# Substitutions in a minibinder against a NUDIX protein

The target was a NUDIX domain-containing protein from Candidatus Pacearchaeota archaeon.

Target sequence: MKTIISISDEQITGEKVVFPDKFSERKAARAVLIDSVGKIAILEISKYNYHKLPGGGVEDEENIIETLKRELLEETGCTANIIRELGKTIEYKSKYPQKQESFVYVCSVIEKKQSFNFTKEEKEQGFVLKWFDLNEAIRVLENDKPELYDLKFIRLRDLSILKEYARSIQDRNILLQ

Starting binder: MSEEEKKEERKAYKLAQASFDLEELMELEGLDFTPEEIEKILDMAENSEDFNKKHDDDLHKIDLVVKVVNEFLKEKAQ

The two are predicted to dock like this:
Amino acid sequence: MKTIISISDEQITGEKVVFPDKFSERKAARAVLIDSVGKIAILEISKYNYHKLPGGGVEDEENIIETLKRELLEETGCTANIIRELGKTIEYKSKYPQKQESFVYVCSVIEKKQSFNFTKEEKEQGFVLKWFDLNEAIRVLENDKPELYDLKFIRLRDLSILKEYARSIQDRNILLQ
Amino acid sequence: MSEEEKKEERKAYKLAQASFDLEELMELEGLDFTPEEIEKILDMAENSEDFNKKHDDDLHKIDLVVKVVNEFLKEKAQ
């Protein structure tokens, strides 16, 4: 997969840090999940006042596609087609330390399950699933002002994913002309 | 690396992350715990049900430390 962005502490805190000798490694799947009217799924989390794309870490012996489908069901209640790969992001969170690779897919909704509910813990954090036009999705992430270290990574990561998606649509329209 | 070694390594990284999350929370909330109190809080975190969940996601991490700190403060106030 093409690398969309590599993020280190300097890009979010403005401070250079010495990389630790070793990072724990985590792999994740994430989606630009698009409904039938072209809106993008965004999770809004009110307790910490931020937004993110649906996605999460590989668990057990899952392959990356199994992770993607599980996370979409868990966080959006959706089954989806995988339309294409978009790229990957890399986060070097030196303070944990953790290196996270996120494998990002463009997906379209097949079914929104009516029985979908967030977990007790997600409800306590104030998770809400929202659907935005692309420009609105970019704007809400641009307007996030997280104070927490990890949330600053999430903002820059997911904003970069949305901007890459926007660029890729423009490229596809040019090629079709 | 053995499965036991992988498990211990994951616990060490989770504890290191919890330690940083506690430091960050202390700075943001203006909390000033002694080293002994910090050790107690991290021990409470390590032994909590949430810390030992295999399938924790990113959204859950700081909330673990917040919960443990709140428990610690309740015990201290008694």

All structures were modeled, and the binding outcomes were predicted from them rather than measured.

## 1. Glu9Arg/Glu24Gly/Lys67Arg

Glu9Arg/Glu24Gly/Lys67Arg was predicted to destabilize the complex severely. In the binder's first helix, Glu9 had formed a salt bridge with target Lys22, while Glu24 lay against target Leu148 and Tyr149, hydrogen-bonding to the latter's backbone. Binder Lys67 had made little contact. No reliable pose emerged, plausibly because arginine reversed a paired charge and glycine removed a side chain while loosening the helix. The starting design remained the template.

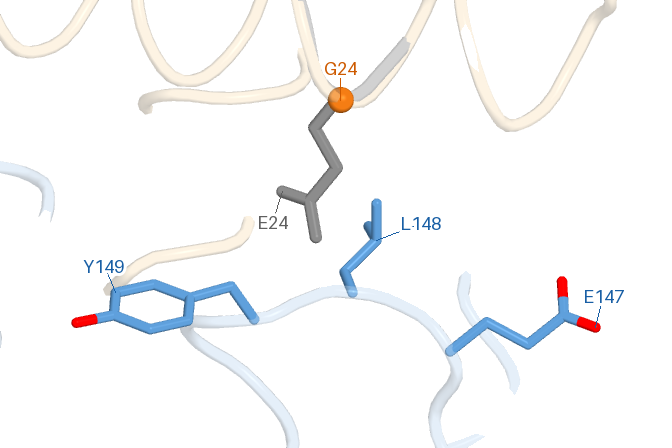
Glu24Gly laid onto the earlier pose, with the old side chain in gray, the new residue in orange and target Glu147, Leu148 and Tyr149 in blue. Each close-up shows one of several predicted models, with close polar atoms joined by dashes; the text goes by what most predictions agree on, which may be fewer bonds.

## 2. Asp21Tyr/Lys54Pro

With Asp21Tyr/Lys54Pro, the design was more likely to bind, by the model. Binder Asp21, in the first helix, had only grazed target Tyr96; the larger tyrosine rested against it and hydrogen-bonded to target Asp150. In the binder loop, Pro54 traded a salt bridge with target Asp60 for contact with target Glu59, and binder Lys53 and His60 let go of target Glu121. Tyrosine's reach may explain the gain, though neither substitution was tested alone. This candidate became the template.

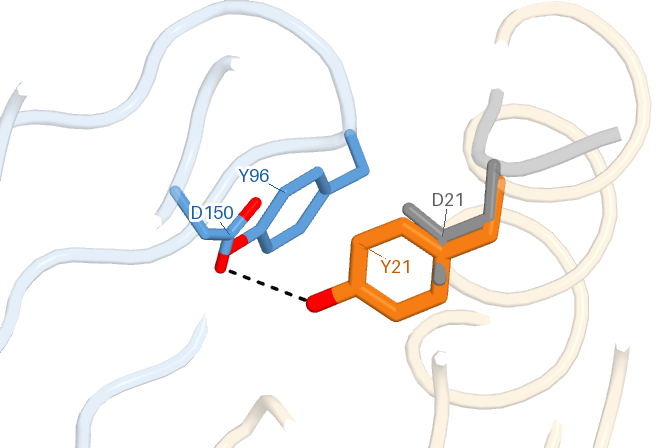
Asp21Tyr beside target Tyr96 and Asp150.

## 3. Tyr21Phe/Asp56Asn

The model rated Tyr21Phe/Asp56Asn far less likely to bind. Lacking the hydroxyl, the binder's ring at position 21 left target Tyr96 and Asp150 for Leu148. In the binder loop, Asn56 removed a negative charge near target Glu71 and Glu75, and exchanged a backbone hydrogen bond to target Arg26 for bonds to Gly57 and Glu59. That exchange looked chemically reasonable, so the missing hydroxyl was the likelier, though unproven, cause.

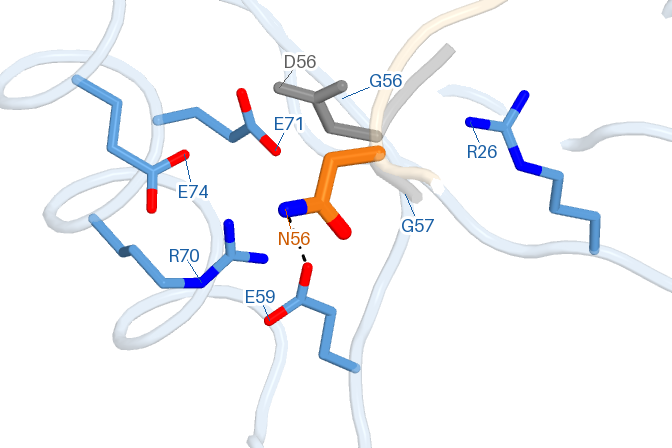
Asp56Asn among target Arg26, Gly57, Glu59 and Glu71.

## 4. Glu24Phe/Leu59Tyr

A large destabilization was predicted for Glu24Phe/Leu59Tyr, which could not be placed reliably. Phenylalanine could not reproduce binder Glu24's hydrogen bond to the backbone of target Tyr149. In the binder's third helix, Leu59 had nestled against target Tyr50 and Leu151, where tyrosine may have been too bulky or polar.

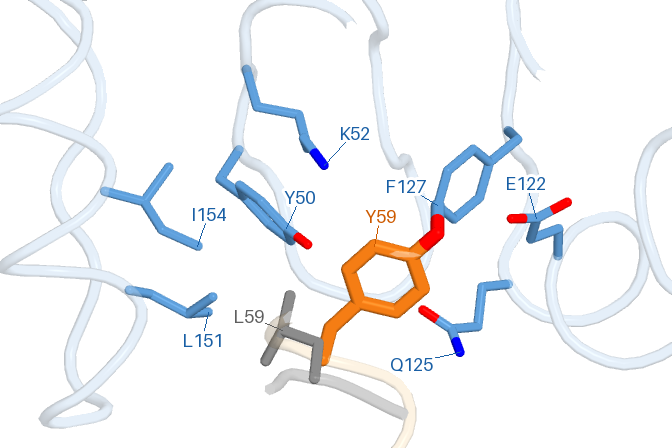
Leu59Tyr with target Tyr50, Lys52, Gln125 and Leu151.

## 5. Glu9Tyr/Tyr13Met

Glu9Tyr/Tyr13Met made binding much less likely in the model, and no dependable arrangement was found. The first substitution removed the charge that paired with target Lys22. The second replaced a ring lying against target Phe23, Ser24 and Pro97 with a flexible chain. Either could have loosened this end of the first helix.

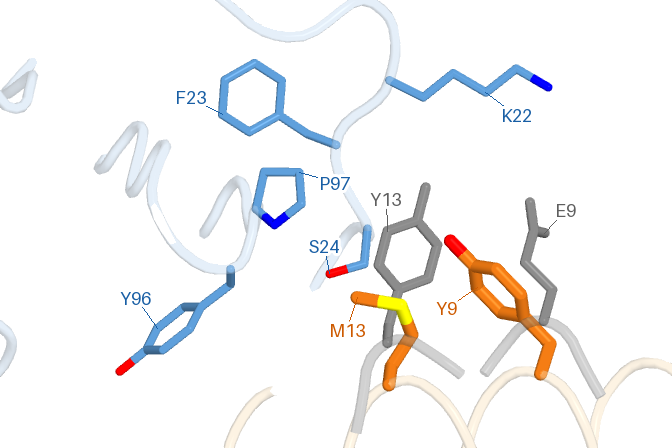
Glu9Tyr and Tyr13Met near target Lys22, Phe23, Ser24 and Pro97.

## 6. His55Phe/Asp56Ser/Leu59Met

His55Phe/Asp56Ser/Leu59Met was predicted to destabilize the complex. Both loop positions kept their backbone hydrogen bonds to target Arg26, and the serine added one to target Gly57. Methionine retained leucine's partners and also reached target Tyr48 and Gln125. With interactions kept or gained, the contacts did not explain the decline.

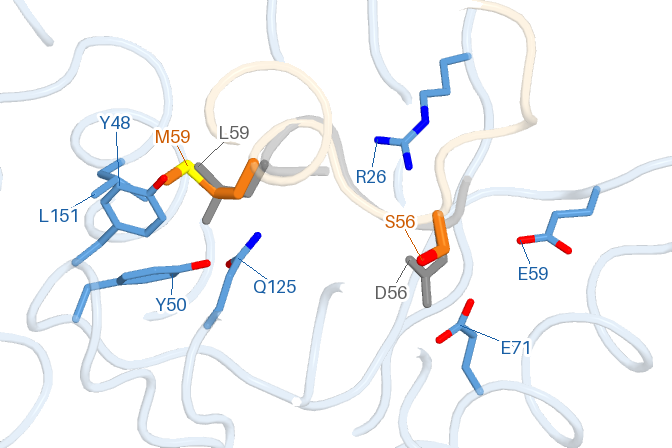
Asp56Ser and Leu59Met with target Arg26, Tyr48, Tyr50 and Leu151.

## 7. Phe20Leu/Leu59Ile

By the model, Phe20Leu/Leu59Ile was less likely to bind. Binder Leu20 still met target Lys95, Tyr96 and Tyr149, but binder Ile59 lost target Tyr50 and Leu151, making only a backbone hydrogen bond to Gln125. The pose shifted, breaking binder Glu9's salt bridge and moving binder Tyr13 toward target Tyr96 and Gln98. Isoleucine, branched close to the backbone, may have fitted leucine's site poorly.

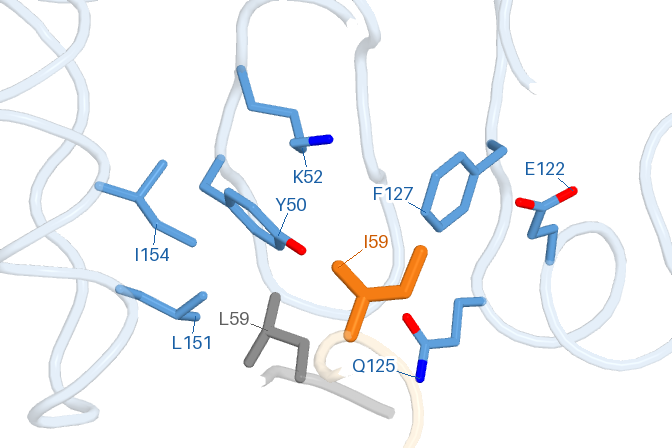
Leu59Ile with target Tyr50, Gln125 and Leu151.

## 8. Asp57Glu/Asp58Ser

For Asp57Glu/Asp58Ser, the prediction was a much less stable complex, with no well-defined pose. Both binder aspartates had only brushed target Arg26 in the template, so its contacts offered little explanation. In the starting design, however, binder Asp58 had formed salt bridges with target Arg26 and Arg30, suggesting that its charge mattered.

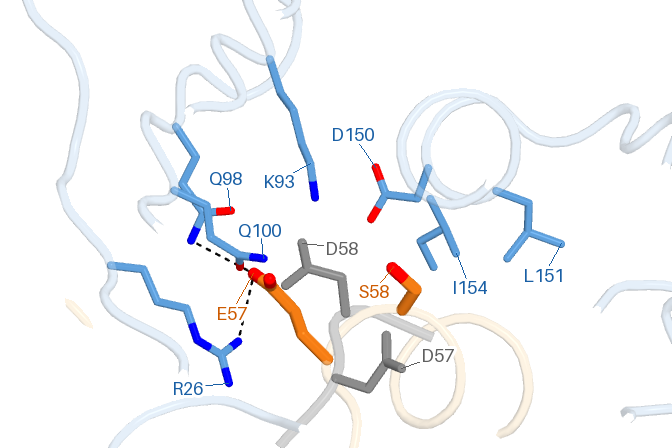
Asp57Glu and Asp58Ser near target Arg26, Gln100 and Asp150.

## 9. Tyr13His/Asp56Ser/Ile62Phe

Tyr13His/Asp56Ser/Ile62Phe was predicted to stabilize the complex. Binder His13 gave up target Phe23 but hydrogen-bonded to target Ser24 and the backbones of Tyr96 and Pro97. Binder Ser56 made only glancing contacts, but removed a carboxylate from beside target Glu71 and Glu75. In the binder's third helix, Phe62 kept target Leu148 and exchanged Asp150 for Tyr48, a natural partner for an aromatic ring. No substitution could be credited alone, and Asp56Ser had also appeared in the unsuccessful candidate 6. All three entered the template.

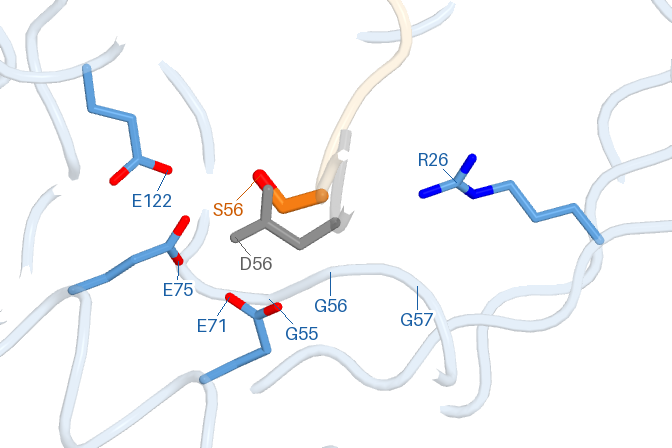
Asp56Ser among target Arg26, Gly57, Glu71 and Glu75.

## 10. His55Phe/Asp63Val

Predicted stability fell sharply with His55Phe/Asp63Val, leaving the binder's placement unresolved. Binder His55 had scarcely engaged the target, whereas Asp63, in the third helix, had formed a salt bridge with target Lys47 and a hydrogen bond to target Tyr48. Valine could supply neither, which probably contributed to the loss.

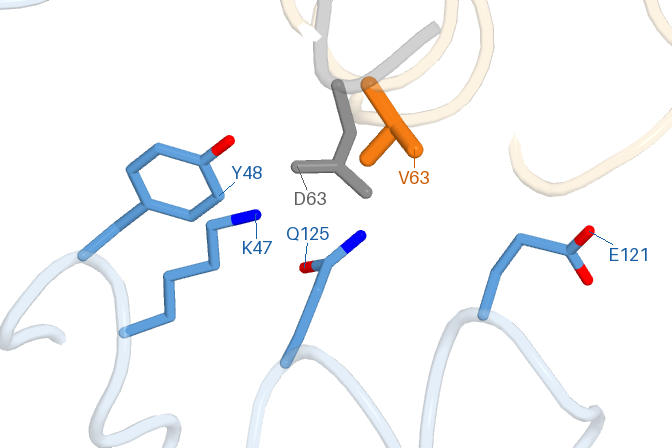
Asp63Val laid onto the earlier pose, beside target Lys47, Tyr48 and Gln125.

## 11. Asp57Glu/Asp58Asn/Lys67Arg

The candidate carrying Asp57Glu/Asp58Asn/Lys67Arg was modeled as less likely to bind. The longer binder Glu57 gained salt bridges with target Arg30, Lys52 and Arg157. However, binder Asn58 surrendered the salt bridge to target Arg26 for hydrogen bonds to Tyr96 and Gln98, and binder Arg67 lost lysine's pairing with target Glu124. The new interactions apparently did not compensate.

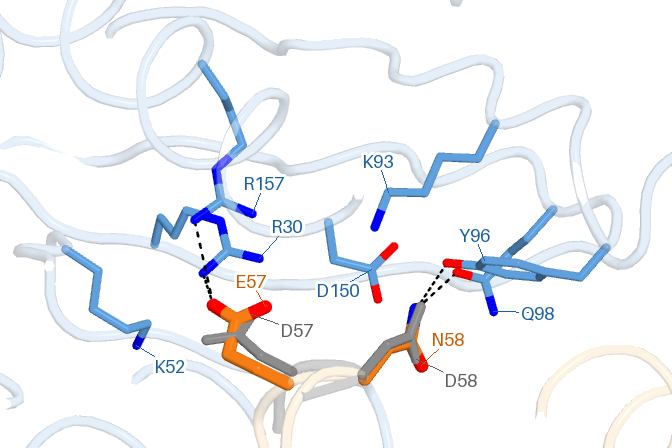
Asp57Glu and Asp58Asn with target Arg30, Lys52, Tyr96, Gln98 and Arg157.

## 12. His13Gln/Lys67Tyr

His13Gln/Lys67Tyr left predicted stability essentially unchanged, and the template was retained. Binder Gln13 stayed against target Ser24 without histidine's hydrogen bonds, and binder Tyr67 lost the salt bridge to target Glu124. Those interactions may have been dispensable, or offset by a new hydrogen bond from binder Asp63 to target Gln125.

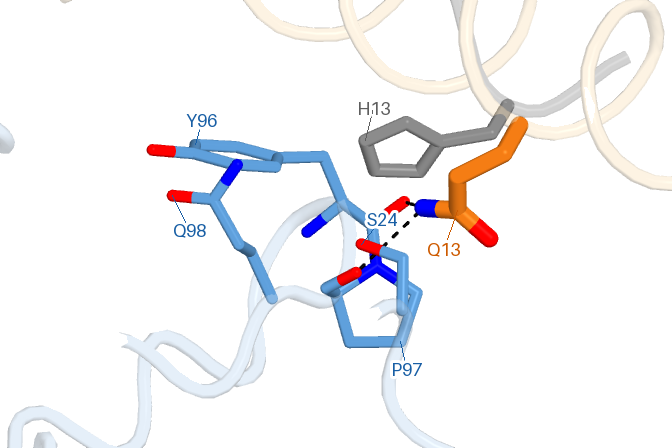
His13Gln beside target Ser24, Tyr96, Pro97 and Gln98.

## 13. His55Asn/Asp57Asn/Leu59Ala

His55Asn/Asp57Asn/Leu59Ala was far less likely to bind, according to the model, which found no convincing pose. The two loop residues had made only marginal contacts, but binder Leu59 had sat against target Tyr48, Tyr50 and Leu151. Alanine was probably too small to cover that hydrophobic patch.

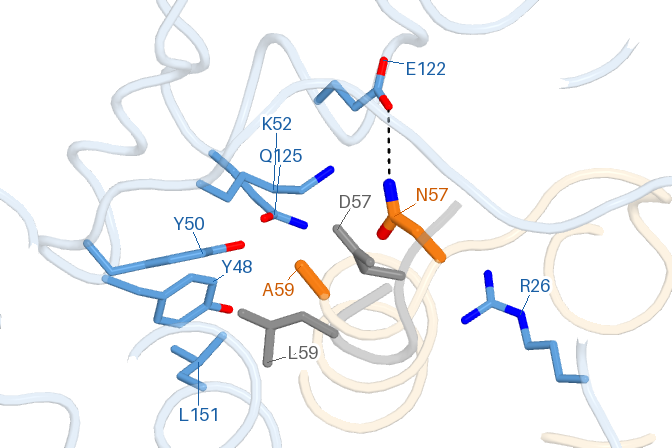
Asp57Asn and Leu59Ala with target Arg26, Tyr48, Tyr50 and Leu151.

## 14. Ala16Gly/Phe20Ala

The model predicted that Ala16Gly/Phe20Ala would greatly destabilize the complex, and it gave no trustworthy pose. Truncating binder Phe20 removed the ring that had lain against target Lys95, Tyr96 and Tyr149. Binder Ala16 had hardly reached the target, but glycine there may have weakened the first helix.

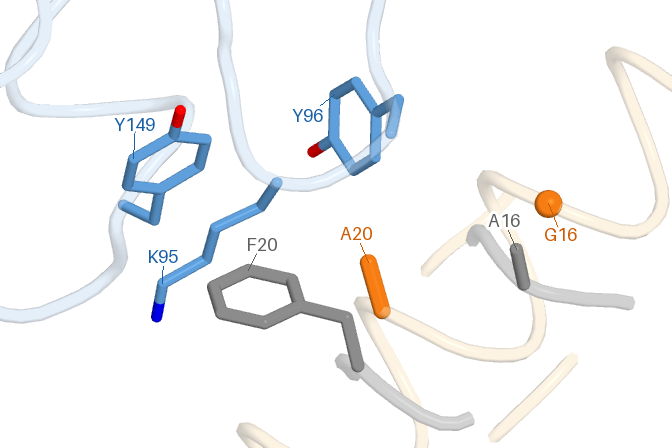
Ala16Gly and Phe20Ala near target Lys95, Tyr96 and Tyr149.

## 15. Asp57Glu/Asp58Asn/Asp63Ala

With Asp57Glu/Asp58Asn/Asp63Ala, modeled binding became much less likely. The pose moved, the salt bridges to target Arg26 and Lys47 disappeared, and binder Glu57 and Asn58 found no lasting partners. The same pair had made contacts in candidate 11, which kept binder Asp63, suggesting that this aspartate helped hold the third helix in place.

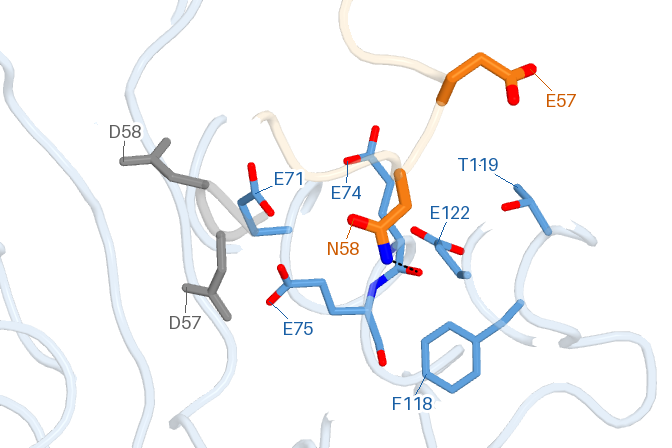
Asp57Glu and Asp58Asn, with the old binder laid onto the new pose, near target Glu71, Glu75 and Glu122.

## 16. Asp57Glu/His60Asp

Asp57Glu/His60Asp was predicted to be strongly destabilizing. Binder Glu57 gained a salt bridge with target Lys52, but binder Asp60, in the third helix, lost histidine's contact with target Glu121 and only skimmed Gln125. A carboxylate probably suited that acidic target helix poorly, although Asp57Glu may have shared the blame, since every candidate containing it lost ground.

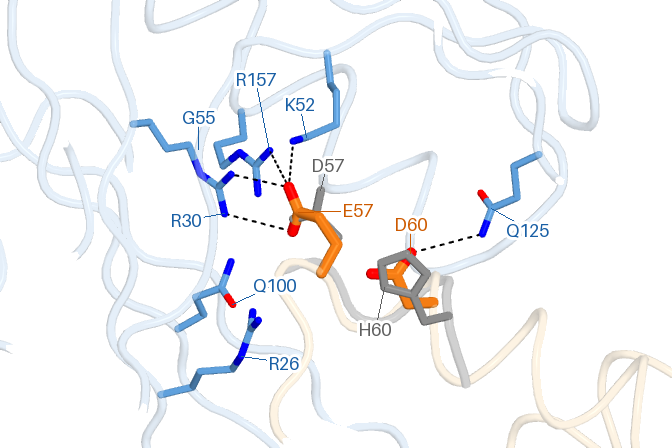
Asp57Glu and His60Asp with target Arg26, Arg30, Lys52 and Gln125.

## The final design and what the predictions favored

Candidate 9 was the best overall. It carried Tyr13His/Asp21Tyr/Lys54Pro/Asp56Ser/Ile62Phe and, by the model, was far more likely to bind than the starting design.

Final binder: MSEEEKKEERKAHKLAQASFYLEELMELEGLDFTPEEIEKILDMAENSEDFNKPHSDDLHKFDLVVKVVNEFLKEKAQ

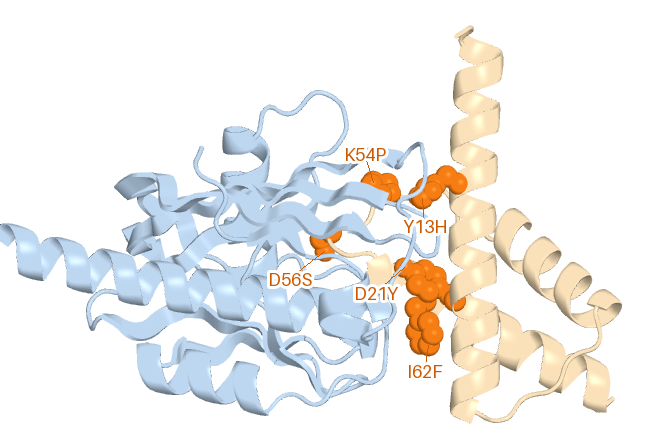
The final complex, with the target in pale blue, the binder in pale orange and side chains that differ from the start as orange spheres.

The predictions favored an interface carried by two binder helices, though each residue's role was inferred from grouped substitutions. On the first, they favored aromatic Phe20 and Tyr21 around target Tyr96, with the binder's tyrosine hydroxyl available to target Asp150. Glutamates at binder positions 9 and 24 suited target Lys22 and the Tyr149 backbone, while position 13 accommodated histidine or glutamine.

On the third helix, the preference was for leucine at 59 against target Tyr48, Tyr50 and Leu151, and a hydrophobic residue such as phenylalanine at 62. Aspartates at 58 and 63 flanked these, pairing with target Arg26 and Lys47.

The predictions argued against shrinking binder Phe20, reshaping Leu59, lengthening Asp57, neutralizing the paired acids, or placing carboxylates at 56 or 60 near the target's glutamates. Extra contacts alone did not ensure better predicted binding.